Target, HsaB, the reductase subunit of an actinomycete flavin-dependent monooxygenase: MTSDTTLDAATLREAFGHFPTGVVAIAAEIGGTRTGLAASTFVPVSLDPPLVAFCVQNSSTTWPNLRVAPRLGISVLGEAHDDAARTLAAKTGDRFAGLDTSTTESGAVFIGGTTAWIETSIQSEVPAGDHAIVILNIHGLTVHSTVAPIVFHRSKFRKLIG

Starting design, a 90-residue minibinder: SGGSEEEYREESRKDAEGVAERLERLAEQGQPLSKQELLLAARLFAKAYGAERAFREFQRELSRAKSPEEQFRVFVRFLRRVREEYERSQ

Computed backbone of the complex, before any changes:
């Protein structure tokens, strides 16, 4: 192994992409407007208390508006949701155009046809370099066992092979 | 159904307090908070406490605040006022 390895953003992103992930949508309705983002950094954290987490870029222009929601809906995207993931990542336009959504009384927004719905509230945000780790309390779950998840690997949306 | 109205209102107040406390922590950590974040959080808080008059006064004060620091002070004063009025009404 050489002694000179440059840890620039491109090298890191390429390396990180070799770790396969799912993709979640994180969404809420705030002030009458649906807001949301997609994230591949979702991780289950704790069973007692029940916690999950994800990482958000400090440069996100969406997160400041989304984090004031008292409840956030997390949808584990299914294998047919590659377009939804791209749309939710878009900087302009109606991010929910063409998506079947459900809004709870508390304002959590879920995407229909996804693998799972997780209703949450933010417990804390932990600074971590150019991101923050967002830790969330779980309030409720719905699992849709027949929906296969989308996989994100090497910057591509993929399907599980059975 | 009707028997859970008090639980719903209490849960709404806890949710609104949670949002306000998180914004206060972010401010203490030096995170810039936008006017829009403060407005949305205050609206949630006012709805949970039934504090429409205090919210209208907050909106006027917020519109006149010129710096993020001033805007945050207006927000904190609003929260204190709403909590104190609620406590007196109990």
């Amino acid at each position: 192994m050489t002694s000179d390895t440059t840890l620039d953003a491109a090298t890191l992103r390429e390396a990180f992409g070799h770790f396969p992930t799912g993709v979640v949508a994180i969404a809420a309705e705030i002030g009458g407007t649906r807001t949301g983002l997609a994230a591949s950094t979702f991780v289950p954290v704790s069973l007692d208390p029940p916690l999950v987490a994800f990482c958000v870029q400090n440069s996100s222009t969406t997160w400041p508006n989304l984090r004031v929601a008292p409840r956030l809906g997390i949808s584990v995207l299914g294998e047919a949701h590659d377009d939804a993931a791209r749309t939710l990542a878009a900087k302009t336009g109606d991010r929910f155009a063409g998506l079947d959504t459900s809004t709870t009384e508390s304002g959590a927004v879920f995407i229909g046809g996804t693998t799972a719905w997780i209703e949450t509230s933010i417990q804390s945000e932990v600074p971590a370099g150019d991101h923050a780790i967002v830790i969330l309390n779980i309030h409720g779950l719905t699992v849709h066992s027949t929906v296969a998840p989308i996989v994100f690997h090497r910057s591509k949306f993929r399907k599980l092979i059975g | 159904s009707g028997g859970s109205e008090e639980e719903y209102r209490e849960e709404s107040r806890k949710d609104a307090e949670g949002v306000a406390e998180r914004l206060e922590r972010l401010a203490e950590q030096g995170q810039p908070l936008s006017k829009q974040e403060l407005l949305l959080a205050a609206r949630l808080f006012a709805k949970a406490y039934g504090a429409e008059r205090a919210f209208r006064e907050f909106q006027r004060e917020l519109s006149r605040a010129k710096s993020p620091e001033e805007q945050f002070r207006v927000f904190v004063r609003f929260l204190r006022r709403v909590r104190e009025e609620y406590e007196r009404s109990q």

The site on HsaB comprises a helical stretch (Pro64, Asn65, Arg67, Val68), the loop after it (Ala69, Pro70, Arg71), neighboring strands (Ile30, Ile122, Gln123, Glu125) and a loop bearing Glu105. Binder helices 1 and 2 cover target Val68 and Pro70 with Val19, Leu23, Leu40 and Leu44. Around this nonpolar patch, binder Glu11 and Asp15 form salt bridges with target Arg71, and binder Glu37 with target Arg67. All structures and binding outcomes here are computed predictions, not experimental measurements. Each design modifies the current lead, initially the starting sequence.

Predicted engagement of the target wanes sharply with L26P/L40V. In the current lead, binder Leu26 lies against target Arg67 and Glu125, and binder Leu40 against target Ile30 and Val68. The variant cannot be placed reliably. Proline may disrupt helix 1 and valine may leave a gap, but the two effects cannot be separated. Neither replacement is kept.

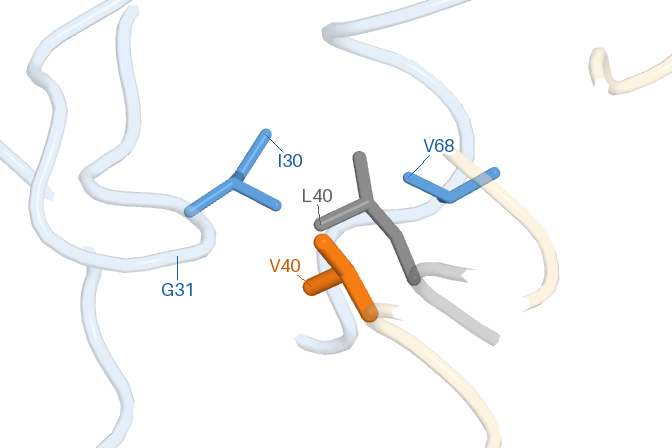
L40V overlaid on the earlier pose near target Ile30 and Val68, with the old side chain gray, the new one orange and target residues blue. Dashes in these pictures mark polar contacts in a single prediction; a bond that most other predictions lack is treated as absent in the text.

The Y8R/E11Q design is predicted to bind better and becomes the current lead. On helix 1, Tyr8 rested on target Glu105 and Glu11 paired with target Arg71, whereas the new side chains only graze those partners. Binder Leu40 gains contact with target Asn65, and binder Leu26 loses its packing on target Arg67. These contacts do not readily explain the improvement.

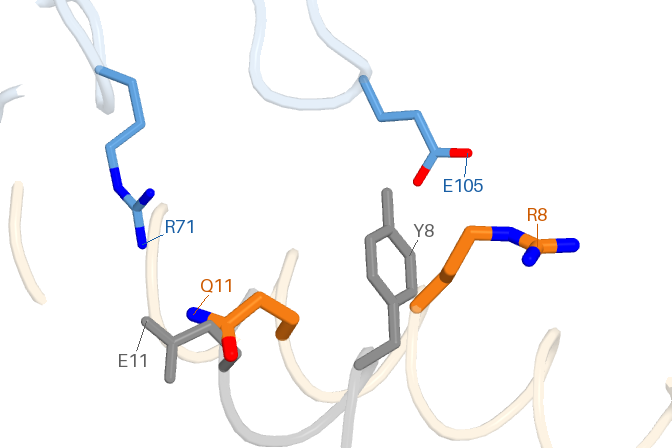
Y8R/E11Q with target Arg71 and Glu105.

With R22Y/L40M/L44K in place, modelled engagement is far worse than for the current lead, and no dependable pose emerges. In the lead, binder Arg22 hydrogen-bonds to the backbone of target Arg67 and leans on target Ile122, while the two helix 2 leucines cover target Asn65, Val68 and Pro70. Losing arginine's hydrogen-bond donors or disturbing the leucine packing could each be costly.

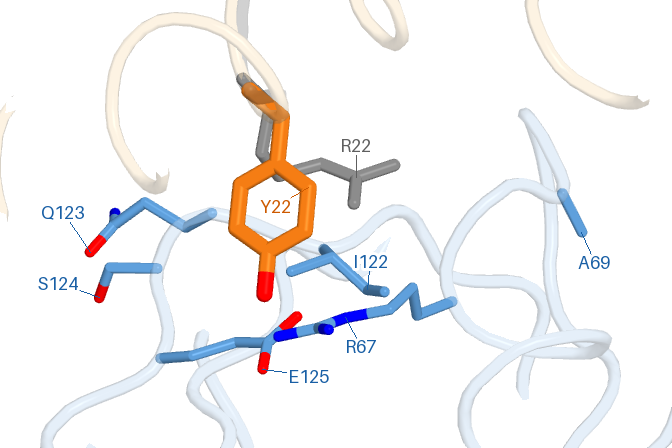
R22Y overlaid on the earlier pose near target Arg67, Ala69 and Ile122.

Computed engagement intensifies with E37Q, which joins the current lead. On helix 2, Glu37 formed a salt bridge with target Arg67. Gln37 gives that up, stays against target Pro64 and Val68, and hydrogen-bonds to the Pro64 backbone. An amide can donate to a backbone carbonyl where a carboxylate cannot, which plausibly explains the gain. Binder Leu26 also settles back onto target Arg67.

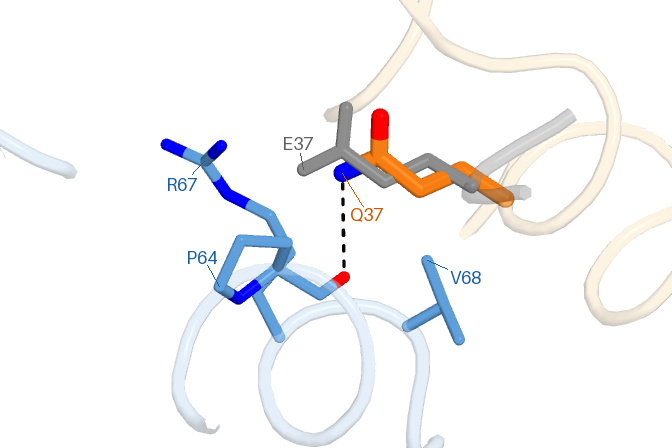
E37Q with target Pro64, Arg67 and Val68.

Set against the current lead, L26M/Q36K/L44K has worse predicted binding and is dropped. Binder Met26 still meets target Arg67, and binder Lys36, like the glutamine, only brushes target Asn65. Binder Lys44 stays on target Pro70 and adds a hydrogen bond to the backbone of target Glu29. However, binder Asp15 no longer rests on Pro70, and binder Arg22 loses a hydrogen bond to the backbone of target Ala69. Those losses may outweigh the new bond.

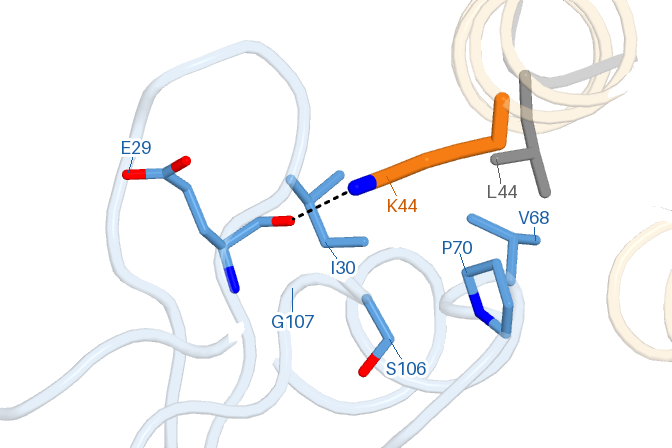
L44K with target Glu29, Val68 and Pro70.

With R22E/L44F, the target is expected to be engaged far less well than by the current lead, and the binder's placement is uncertain. Glutamate cannot donate the hydrogen bonds that binder Arg22 gives to the backbone of target Arg67 and Ala69. Phenylalanine may also be too bulky where binder Leu44 meets target Pro70, so either replacement could be responsible.

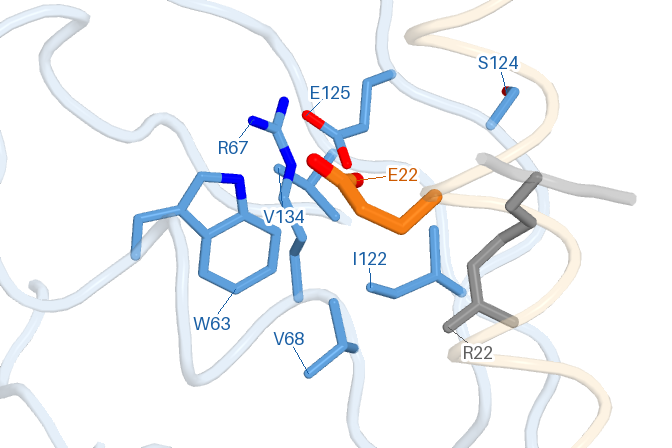
R22E overlaid on the earlier pose near target Arg67, Ile122 and Glu125.

Predicted engagement persists essentially unchanged with E85A. This helix 4 position makes no lasting contact with the target as either glutamate or alanine, which fits the neutral result. The current lead keeps Glu85.

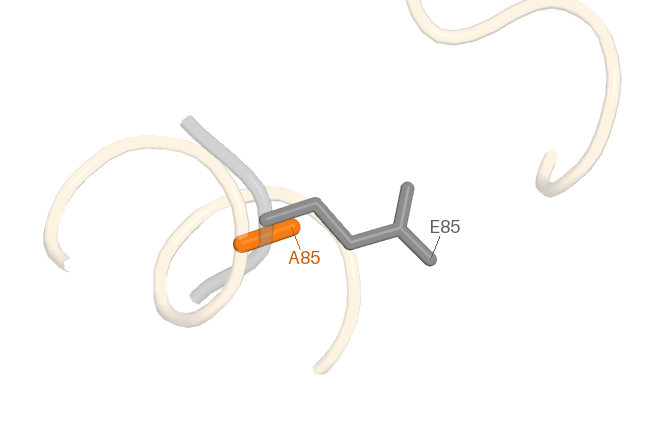
E85A, with no target residue near enough to draw.

The V19F/Q37L/L44Y design is computed to bind far worse than the current lead and yields no trustworthy pose. Binder Val19 sits on target Val68 and Pro70, and binder Leu44 on that same proline, so aromatic rings may overcrowd the patch. Leucine also cannot reproduce the hydrogen bond from binder Gln37 to target Pro64. The share of each replacement is unknown.

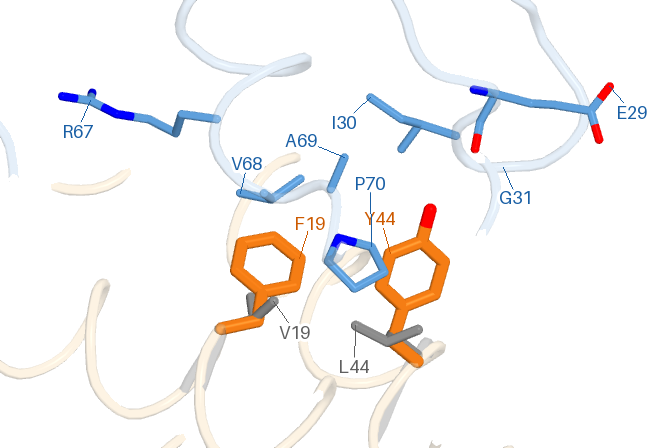
V19F and L44Y overlaid on the earlier pose near target Ile30, Val68 and Pro70.

With G18N/Q31E/A42G in place, modelled engagement is better, and all three replacements enter the current lead. In a binder loop, Glu31 turns the glutamine's hydrogen bond with target Arg67 into a salt bridge. Asn18 on helix 1 just reaches target Ile122, where glycine had no stable contact, and position 42 on helix 2 has no regular partner before or after. The charge pair is an attractive explanation, but no design isolates it.

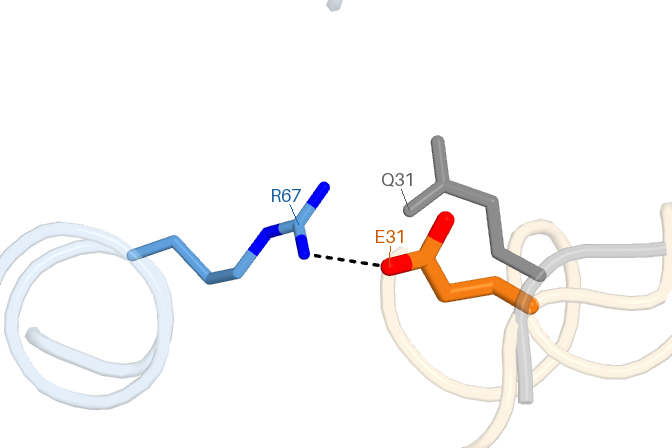
Q31E with target Arg67.

Computed engagement holds about level with Q11E/E87R, so the current lead stands. Binder Glu11 restores the salt bridge to target Arg71, which glutamine hardly reached, while position 87 on helix 4 has no persistent contact either way. This bridge seems to add little, perhaps because binder Asp15 already pairs with the same arginine.

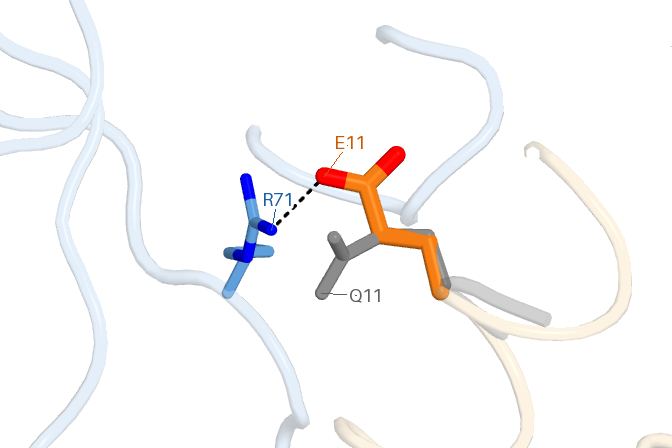
Q11E with target Arg71.

Compared with the current lead, R8Y has roughly equivalent predicted binding and is not adopted. Binder Tyr8 again lies against target Glu105, which the arginine only skimmed, but the closer contact brings no evident benefit. Restoring the original residue at either position 8 or 11 thus leaves the earlier gain from Y8R/E11Q unexplained.

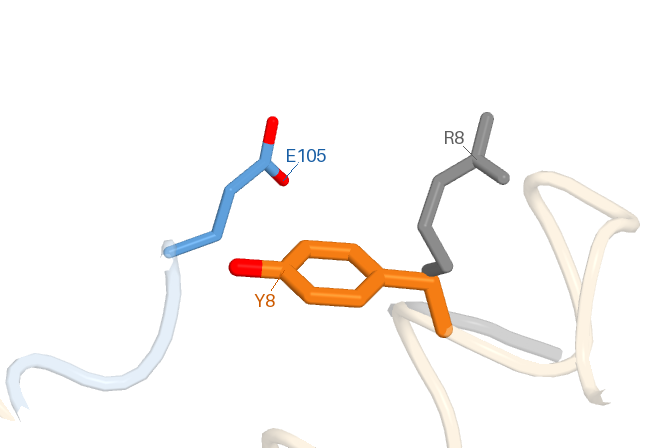
R8Y with target Glu105.

With L26R/R56E, the target is predicted to be engaged less well than by the current lead. Binder Leu26 is now only in glancing contact with target Arg67 and Glu125. Arginine in its place forms a salt bridge with Glu125 but also presses against Arg67, and repulsion between the positive charges may outweigh the bridge. Position 56 on helix 3 has no sustained target contact in either form.

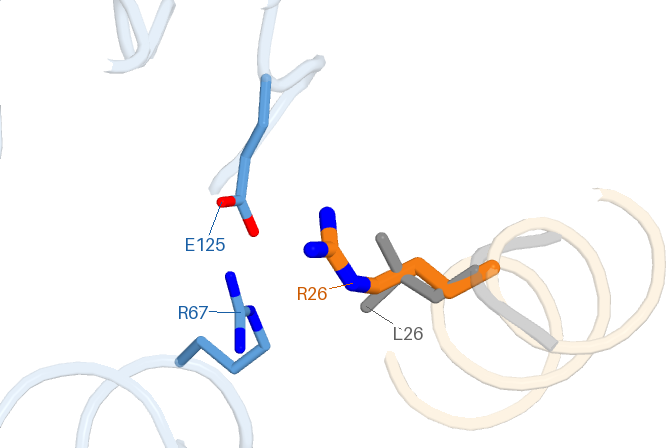
L26R with target Arg67 and Glu125.

Modelled engagement also wanes with E10R/L26R. Binder position 10, on helix 1, has no consistent partner before or after, and binder Arg26 again meets both the opposite charge of target Glu125 and the like charge of target Arg67. New packing of binder Gln36 against target Asn65 apparently does not compensate.

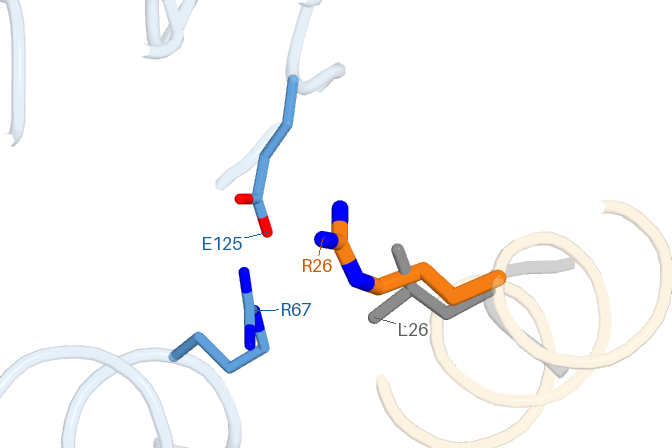
L26R beside target Arg67 and Glu125.

The L26R/E85A design is expected to bind worse than the current lead. Binder Arg26 repeats its mixed contacts, and position 85 remains outside the interface. Since E85A alone was neutral in an earlier lead and every Arg26 design falls behind, L26R is the likely cause. Leu26 stays.

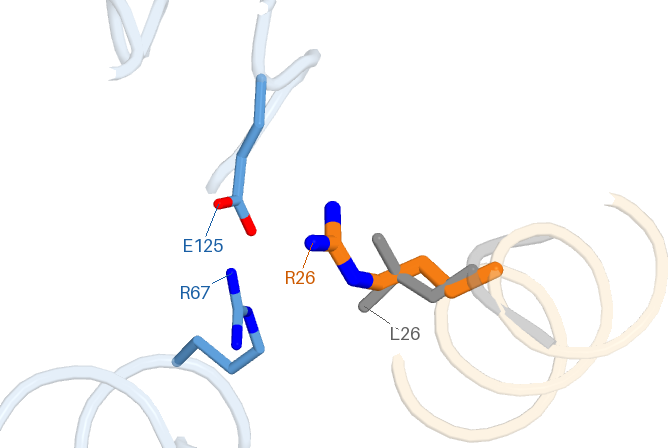
L26R and neighboring target residues Arg67 and Glu125.

With L44I in place, computed engagement is about as good as for the current lead, which retains leucine. Both side chains rest on target Pro70, although binder Asp15 loses its packing there in the variant. Position 44 appears to tolerate different branching in an aliphatic side chain of the same size.

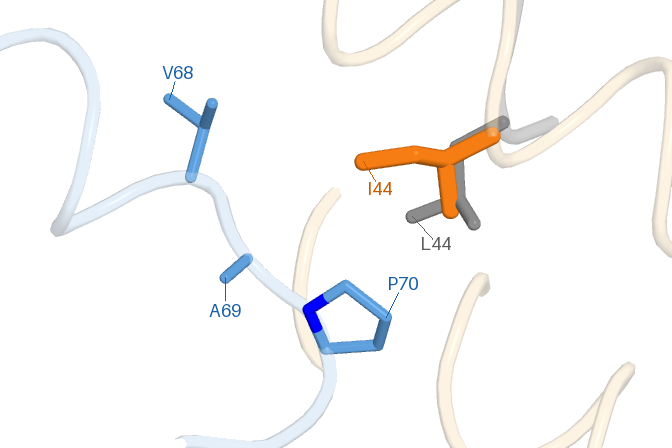
L44I with target Val68, Ala69 and Pro70.

Predicted engagement falls steeply with R22K/L26I/L44M, and the design is discarded. Binder Lys22 keeps the hydrogen bond to the backbone of target Arg67 but lacks arginine's bond to target Ala69 and its packing on target Ile122. Binder Ile26 contacts Arg67 more fully than leucine did, and binder Met44 remains on target Pro70. The losses suggest that an amine cannot stand in for the broad guanidinium group, though the other replacements may contribute.

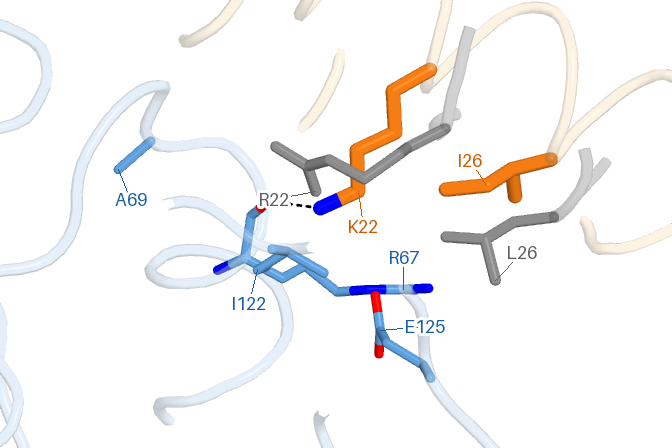
R22K and L26I with target Arg67, Ala69, Ile122 and Glu125.

Against the current lead, R8N/Q11L/A20L has worse modelled binding and is not carried forward. Binder positions 8 and 11 lose their faint contacts with target Glu105 and Arg71, and position 20, also on helix 1, has no steady partner either way. Binder Arg22 loses its hydrogen bond to target Ala69, so the cost may be indirect, perhaps a small shift of the helix.

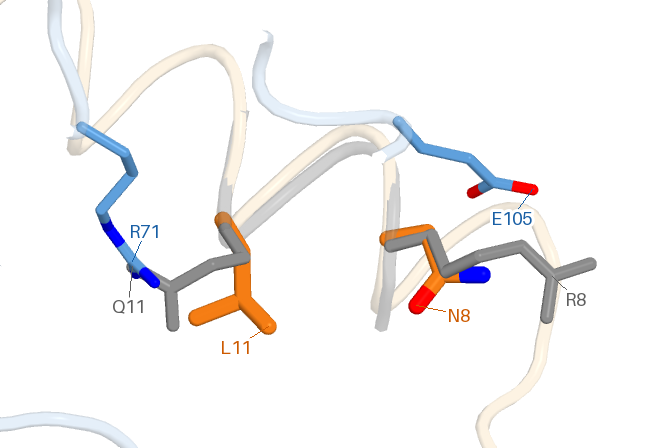
R8N and Q11L with target Arg71 and Glu105.

The best design overall carries Y8R/E11Q/G18N/Q31E/E37Q/A42G and is predicted to bind far better than the start, with a confidently modelled interface.

Its sequence: SGGSEEERREQSRKDAENVAERLERLAEQGEPLSKQQLLLAGRLFAKAYGAERAFREFQRELSRAKSPEEQFRVFVRFLRRVREEYERSQ

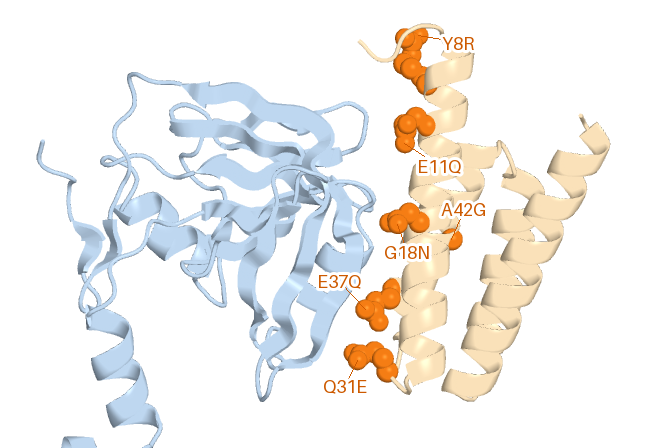
The whole final complex, with the target pale blue, the binder pale orange and side chains that differ from the start as orange spheres.

The predictions favor a binder that covers target Ile30, Val68 and Pro70 with aliphatic side chains: Val19, Leu23, Leu40, and leucine or isoleucine at 44. Beside this patch they favor hydrogen-bond donors to the target backbone, with binder Gln37 reaching target Pro64, and binder Arg22 reaching both target Arg67 and Ala69 while lying on target Ile122. Acidic residues complete the favored interface, binder Asp15 pairing with target Arg71 and binder Glu31 with target Arg67, although neither is tested alone. Binder position 8 accepts arginine or tyrosine, and position 11 glutamine or glutamate.

The predictions disfavor arginine at binder position 26, where a new salt bridge comes with a like charge close by. They also disfavor designs that replace Arg22, put proline at 26, change Leu40, or bring aromatic rings to 19 or 44 or lysine to 44, though each of those warnings rests on several replacements made together.